# Nanobody edits against an Actinomycetota anti-sigma factor antagonist

The starting design was a 119-residue nanobody, with all three CDR loops set against a mostly helical face of an anti-sigma factor antagonist from an Actinomycetota bacterium.

Target: MPWADDIAIFCQGRAMELDVSSRVGGSGARVNILRCSGNLDLETVDIFTGAALPLLETDGKPLIVDLSGVSFIDSMGLSGLIAALSHAREVELGLDLVVNTERVSRLLSLTGVDVLMPIHESLQGALASN

Starting nanobody: QVKLEESGGGLVQAGRSLRLSCAASEHFSNFLLIGWFRQAPGKERESVAVIHIIGDIISYADSVKGRFTISRDNAKKTLYLQMNSLKPEDTAVYYCAALDLYSRSDFSWGQGTQVTVSS

Computed backbone of the complex, before any changes:
């Protein structure tokens, strides 16, 4: 097998990478952090929800979704954020976003998402509020 | 392509009420969101009130919260905005707009209806 499979993987490497961690927030309780990098769109939204929903449903901890590494969100990606919010409200847990790019911030403002959940410019700010 | 048609705009005195309607060509279950947006002269278009269909979650701009109420009639495919306690600052063209799951963040916009609030 030549390098063809590796090349195909790298060409698709702009999809989405996820990192899950846990930190102590400002309240002294533990908070889950889901850090996202790449695109949040039709091709990646299932990867996002597959990570986010179990953190809310089984772990019982507030969730910070860090979108600072996300360069693009479309309507399918937005549906994933709304699904996560809906689940967080159902189980009475907090959901905060970290957004530090103007393009993503403007999309969230236009769609009204920015009044539905706290948005922070840094992970440190989000942790301090939890 | 979804077609949206607003009605109910007009000239109204401050402190009074107005109700906007938006007729949609498709059932609301086909949308990610549908809502009311406005654009005042010289300003950018802003969201006023939005129904996020999948989560059944409603958002309101802070400037209208408590005064405006968004609602819908699924059977009539009609979206409403009840605007109470109107202020001159609410003067704008009001648009109905929807976003479906496959539009790549492209909204379908109505033609707009003018609301003018006089002192």
């Amino acid at each position: 097998m030549p390098w063809a499979d590796d090349i195909a993987i790298f060409c698709q490497g702009r999809a989405m990478e996820l990192d899950v961690s846990s930190r102590v927030g400002g309240s002294g309780a533990r908070v889950n952090i889901l850090r996202c990098s790449g695109n949040l769109d039709l091709e990646t939204v299932d990867i996002f929800t597959g990570a986010a929903l179990p953190l809310l449903e089984t772990d019982g901890k507030p969730l910070i979704v860090d979108l600072s590494g996300v360069s693009f969100i479309d309507s399918m990606g937005l549906s994933g954020l709304i699904a996560a919010l809906s689940h967080a409200r159902e189980v009475e847990l907090g959901l905060d976003l970290v957004v530090n790019t103007e393009r993503v911030s403007r999309l969230l403002s236009l769609t009204g998402v920015d009044v539905l959940m706290p948005i922070h410019e840094s992970l440190q700010g989000a942790l301090a509020s939890n | 392509q979804v077609k949206l048609e607003e009605s109910g705009g007009g000239l109204v005195q401050a402190g009074r009420s107005l109700r906007l309607s938006c007729a949609a060509s498709e059932h609301f279950s086909n949308f990610l969101l549908i809502g009311w947006f406005r654009q005042a002269p010289g300003k950018e278009r802003e969201s006023v009130a939005v129904i996020h269909i999948i989560g059944d979650i409603i958002s309101y701009a802070d400037s209208v919260k408590g005064r405006f109420t968004i609602s819908r009639d699924n059977a009539k495919k009609t979206l409403y905005l009840q605007m109470n306690s109107l202020k001159p600052e609410d003067t704008a063209v009001y648009y109905c707009a929807a976003l479906d799951l496959y539009s790549r963040s492209d909204f379908s916009w109505g033609q707009g209806t003018q609301v003018t609030v006089s002192s």

In CDR1, L32 lay against target S75, L78 and S79, and L33 against T111. In CDR2, H52 hydrogen-bonded to the backbone of target T111 and, with I57 and S59, covered target I82, L85, S86 and L116. In CDR3, L99 and L101 met target S75 and M76, while F107 joined framework F37 at target L110.

All structures and binding changes here came from computer prediction, with nothing measured at the bench. Numbering is sequential along each chain. Every edit was in the nanobody, and each variant was compared with the template, the best design up to that point.

## L32H/V50N/I57W

L32 rested on target S75, L78 and S79, V50 grazed T111, and I57 lay across L85, S86 and L116. The variant scored far below the template and had no reliable pose. Added polarity or bulk may have disturbed the fit, but the edits could not be separated.

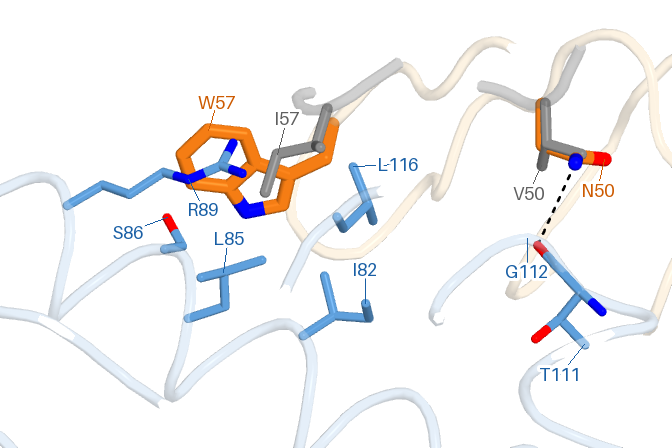
I57W and V50N near target I82, L85, S86 and T111, with old side chains gray, new ones orange and target residues blue. The close-ups each come from a single predicted structure, whose polar contacts are dashed; the text follows the consensus of the predictions, so the two can differ.

## S105T

S105 brushed target I73, D74, S75 and L107. Adding a methyl group left predicted binding about level, and the edit was not kept. Threonine only skimmed I73 and D74, although nanobody R104 gained a backbone hydrogen bond with target S75.

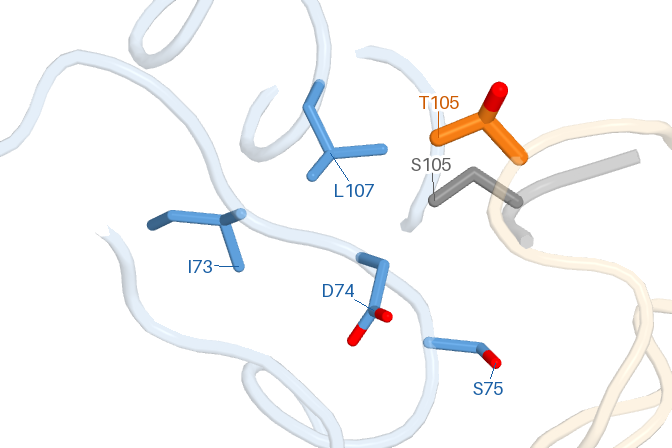
S105T beside target I73, D74, S75 and L107.

## L101S

L101 leaned on target M76 and hydrogen-bonded to S75 through its backbone. Serine was predicted to boost binding, and this variant became the template. S101 itself made little contact, but nanobody L32 traded target L78 and S79 for M76, H52 settled against T111, and I54 reached A83. The smaller side chain probably let the neighboring loops reseat.

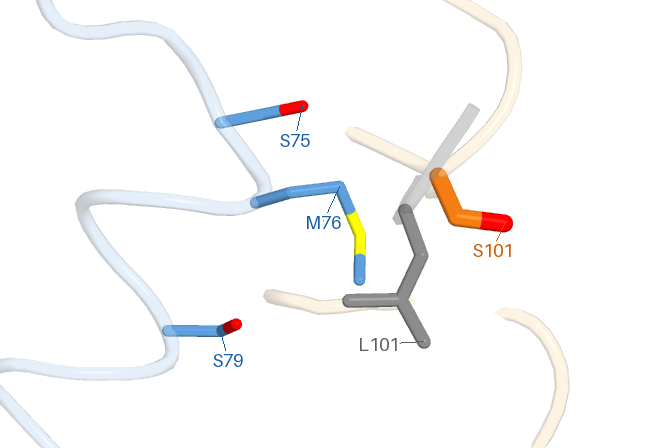
L101S with target S75, M76 and S79.

## L32M

L32 now sat against target S75 and M76. With methionine there, the design was predicted to bind worse. M32 had the same partners, while nanobody I54 lost target A83 and R104 gained contact with D74. The longer side chain may have nudged CDR2, though the contacts gave no firm explanation.

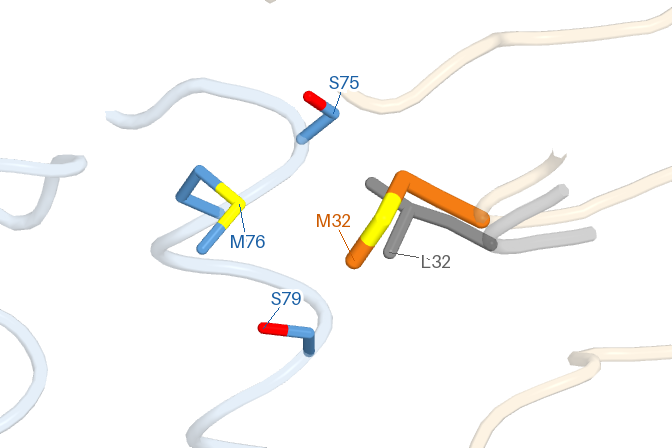
L32M next to target S75, M76 and S79.

## I54W

I54 nestled among target S79, I82 and A83. Tryptophan was predicted to diminish binding sharply. Its ring lay on M76 and S79 instead, and nanobody L32 lost target M76. The site beside I82 and A83 seemed too small for an indole.

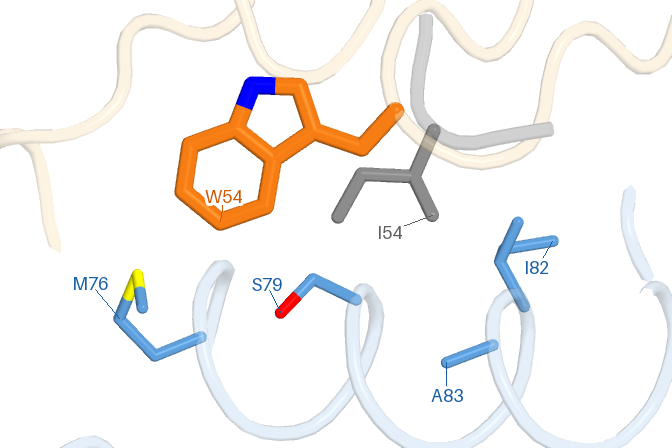
I54W among target M76, S79, I82 and A83.

## R104W

R104 formed a salt bridge with target D74. The tryptophan variant scored below the template. W104 touched target L42 and made backbone hydrogen bonds with S75, but the salt bridge was gone. A large hydrophobic ring may have been a poor match for this acidic edge.

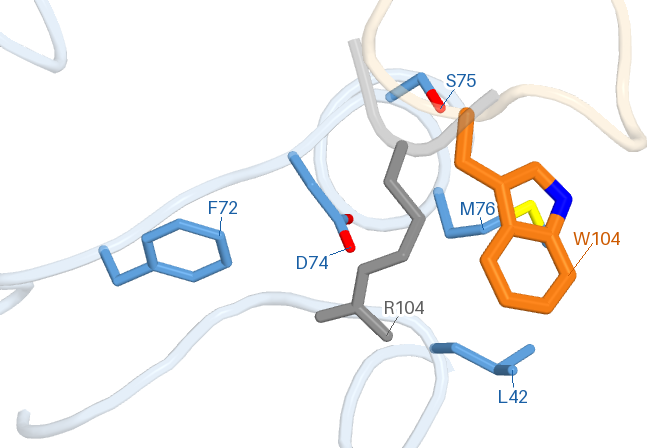
R104W near target L42, F72, D74 and S75.

## S105T on the L101S template

Here S105 lightly touched target D74 and S75. Threonine scored about even with the template and was not carried forward. It again grazed I73 and D74, and nanobody I54 lost target A83. The extra methyl apparently found little to grip.

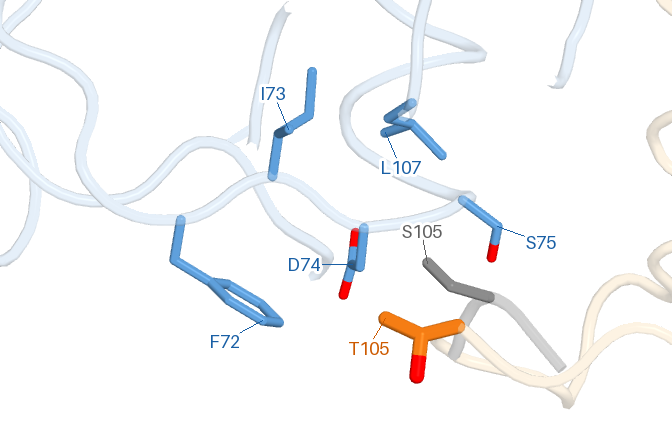
S105T alongside target F72, I73, D74 and S75.

## H52M

H52 contacted target I82 and T111 and hydrogen-bonded to the T111 backbone. This variant was predicted to bind far worse. Methionine reached I82, V113 and L116 but could not supply that bond. Nanobody L32 shifted from target M76 to S79 and I82, S103 gained a backbone bond to S75, and I54 and S59 lost A83 and G112, respectively. Histidine's directional bond probably helped position CDR2.

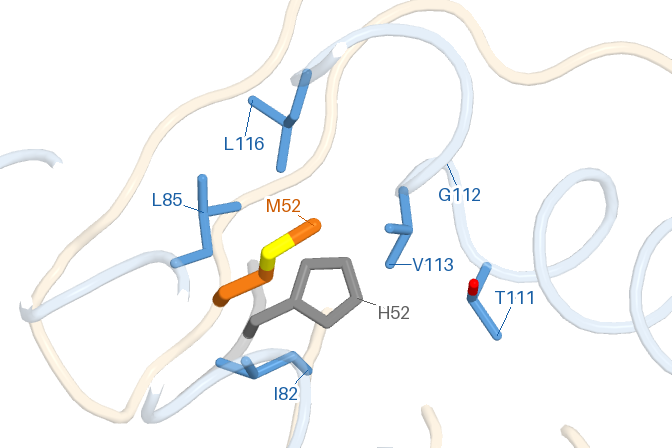
H52M amid target I82, T111, V113 and L116.

## I57Q/L99F/S101P

I57 covered target L85, S86 and L116, L99 met S75, and S101 skimmed S75 and M76. The combination scored far below the template, with no dependable placement on the target. A polar amide facing leucines, an added ring or a stiffened CDR3 could each have contributed.

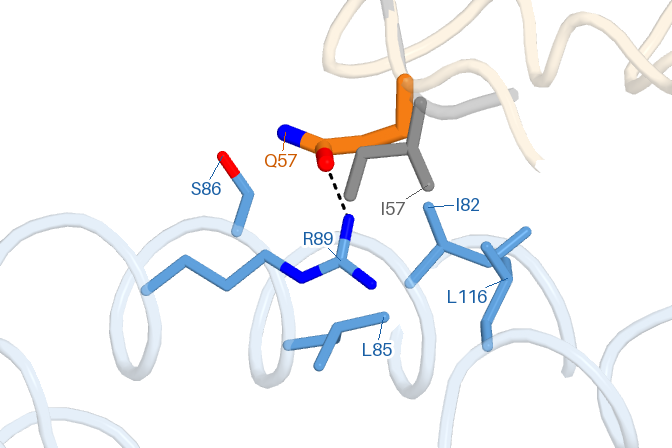
I57Q facing target I82, L85, S86, R89 and L116.

## H52N/I58T/D100A

H52 held the backbone of target T111, while I58 and D100 had only glancing contact with L116 and S75, respectively. Together the edits were predicted to diminish binding greatly, and the pose was uncertain. Losing histidine was a plausible cause, given H52M, but was not isolated here.

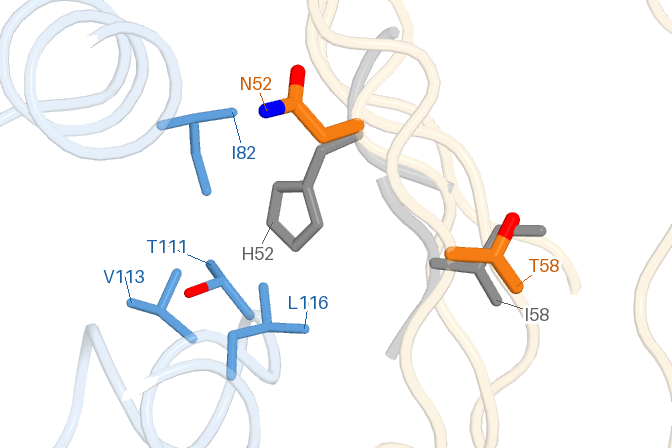
H52N and I58T near target I82, T111, V113 and L116, with the variant overlaid on the earlier design's pose.

## I57S

I57 spanned target L85, S86 and L116. With serine as the only change, the nanobody was predicted to bind far worse and had no trustworthy pose. A short hydroxyl side chain presumably could not cover the two leucines, suggesting that this hydrophobic contact anchored the interface.

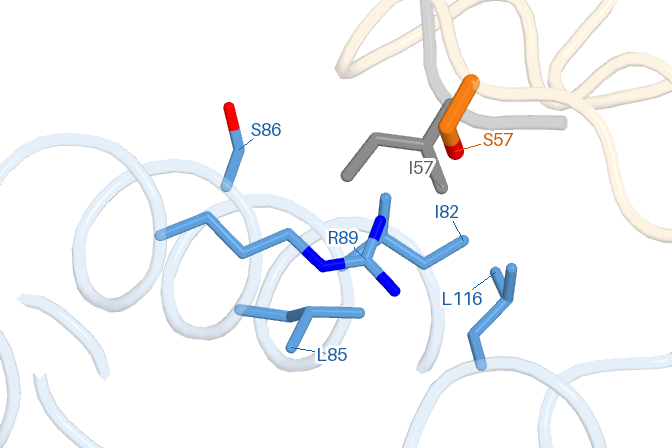
I57S opposite target I82, L85, S86, R89 and L116.

## I54G

I54 filled the space by target S79, I82 and A83. Removing its side chain was predicted to diminish binding. Glycine made no lasting contact with the target. Taken with I54W, this suggested a preference for a medium-sized hydrophobic residue.

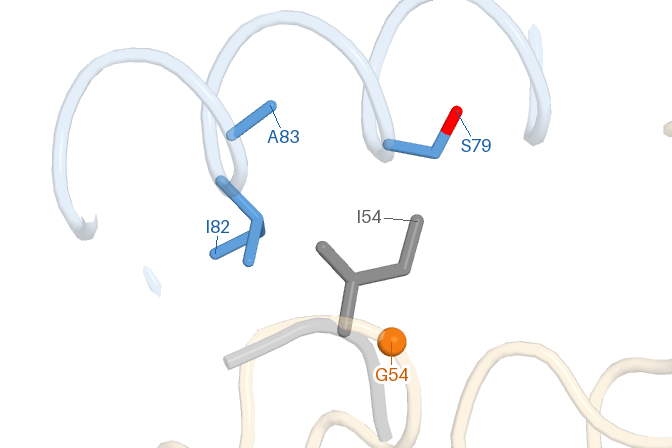
I54G by target S79, I82 and A83.

## H52I/L99A/S101G

H52 met target I82 and T111, L99 rested on S75, and S101 brushed S75 and M76. The variant fell far below the template in score and could not be placed with confidence. Isoleucine lacks histidine's hydrogen-bonding groups, but the two trimmed CDR3 side chains may also have mattered.

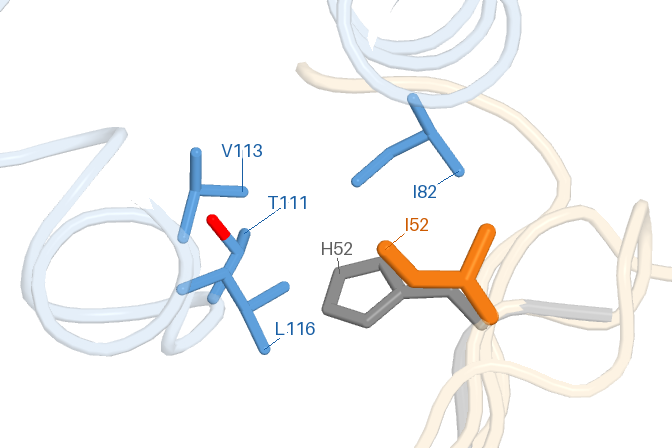
H52I near target I82, T111, V113 and L116, with the variant superimposed on the earlier design's pose.

## L32V/D100P/S105G

L32 contacted target S75 and M76, D100 grazed S75, and S105 grazed D74 and S75. This variant scored above the template and replaced it. V32 lay against S75 and S79, while G105 remained peripheral. Nanobody P100, S101 and S103 all gained backbone hydrogen bonds to target S75. Proline's rigidity and glycine's freedom may have shaped CDR3 around that serine, with valine making room, but no single edit could be credited.

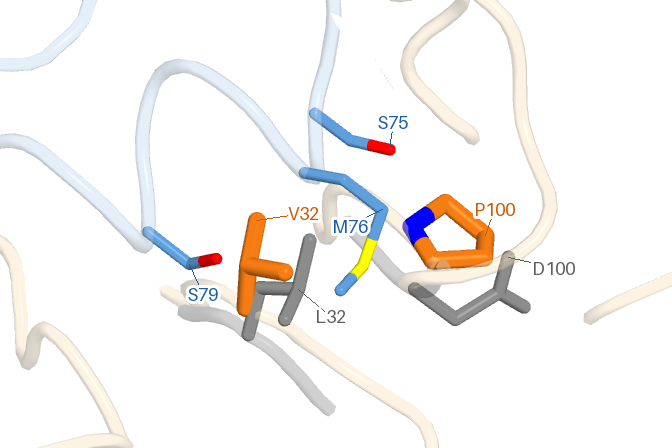
L32V and D100P beside target S75, M76 and S79.

## V32L/P100D/S101L

V32 touched target S75 and S79, and the backbones of P100 and S101 bonded to S75. Restoring the starting residues gave a design predicted to bind far worse. L32 returned to S75, L78 and S79, and positions 100 and 101 both lost their hydrogen bonds. G105, the only remaining difference from the start, was apparently not enough to sustain the arrangement.

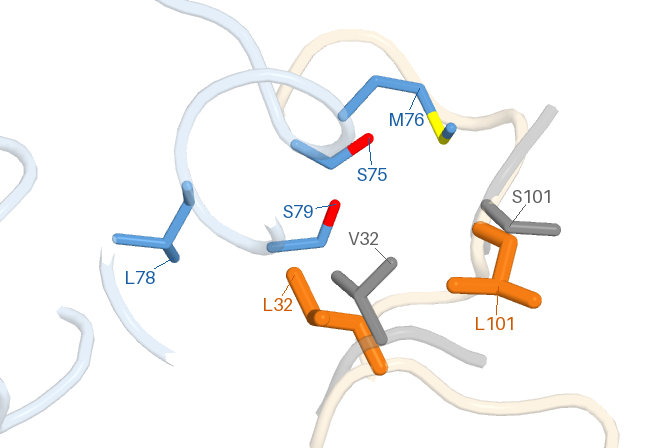
V32L and S101L with target S75, M76, L78 and S79.

## V32N/I57E/S103N

V32 lay on target S75 and S79, I57 covered L85, S86 and L116, and the S103 backbone bonded to S75. The set was predicted to diminish binding markedly. Yet N32 hydrogen-bonded to S75 and S79, and E57 added a hydrogen bond to S86 and a salt bridge with R89. N103 kept its backbone bond, while nanobody S101 lost its own. The new polar contacts may not have repaid the cost of stripping water from a carboxylate beside leucines.

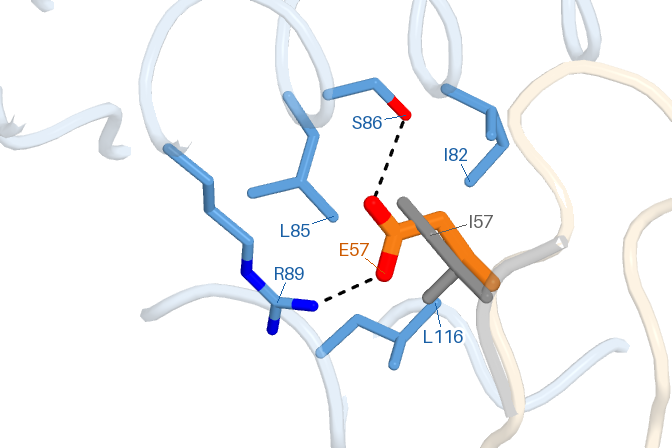
I57E against target I82, L85, S86, R89 and L116.

## R104D

R104 formed salt bridges with target D41 and D74 but also lay near the like-charged R14. Reversing its charge left predicted binding essentially unchanged, so the template stayed. D104 lost both bridges and sat near the acidic D74. Relief from R14 may have offset this, or charge at this edge may have mattered little.

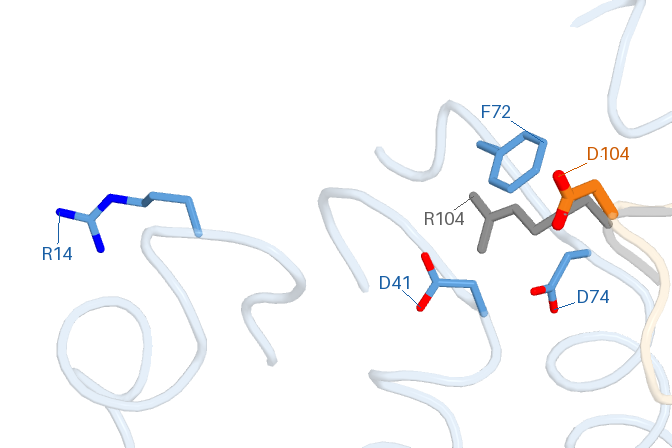
R104D near target R14, D41, F72 and D74.

## I57R/S59D/S103Y

I57 lay over target L85, S86 and L116, S59 met G112 and L116, and S103 bonded to S75 through its backbone. The variant scored far below the template and yielded no credible pose. Placing two charges by the hydrophobic patch, one near target R89, was a possible cause, as was the bulky tyrosine.

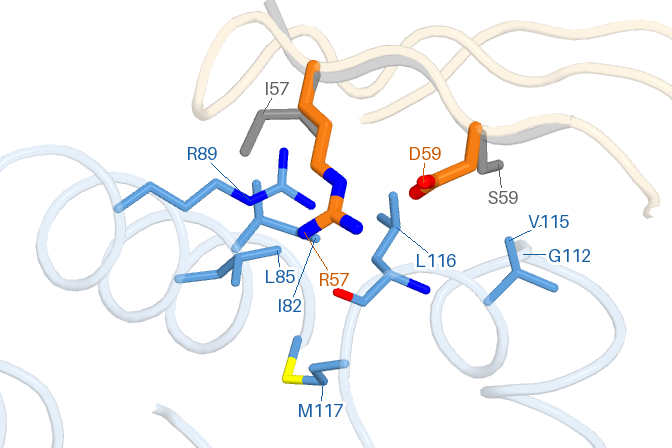
I57R and S59D near target L85, R89, G112 and L116, with the variant laid over the earlier design's pose.

## Final design

The best design carried L32V/D100P/L101S/S105G. It scored far above the start and had a confidently predicted interface.

Final nanobody: QVKLEESGGGLVQAGRSLRLSCAASEHFSNFVLIGWFRQAPGKERESVAVIHIIGDIISYADSVKGRFTISRDNAKKTLYLQMNSLKPEDTAVYYCAALPSYSRGDFSWGQGTQVTVSS

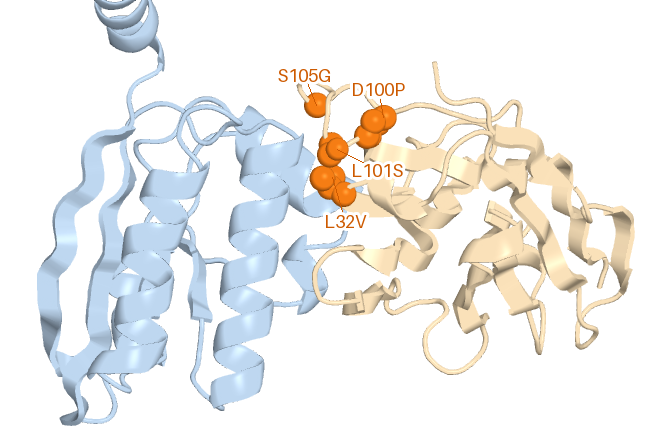
The final complex, with the target pale blue, the nanobody pale orange and side chains that differ from the start as orange spheres.

## What the predictions favored

The predictions favored a CDR2 that fitted the target's hydrophobic helical surface: nanobody I57 over target L85 and L116, a medium-sized I54 by I82 and A83, and H52 bonding to the T111 backbone. Nanobody L33, F37 and F107 covered target L110 and T111, but were never varied.

Around target S75, they favored compact side chains and backbone hydrogen bonds, supplied by nanobody S101 and, as a group, V32, P100 and G105. Position 104 tolerated either charge, and position 105 accepted threonine in place of serine.

The changes to avoid were tryptophan at nanobody positions 54 or 104, glycine at 54, methionine at 32, and loss of H52 or I57. Every variant replacing either of those last two scored far lower, though only H52M and I57S were tested alone.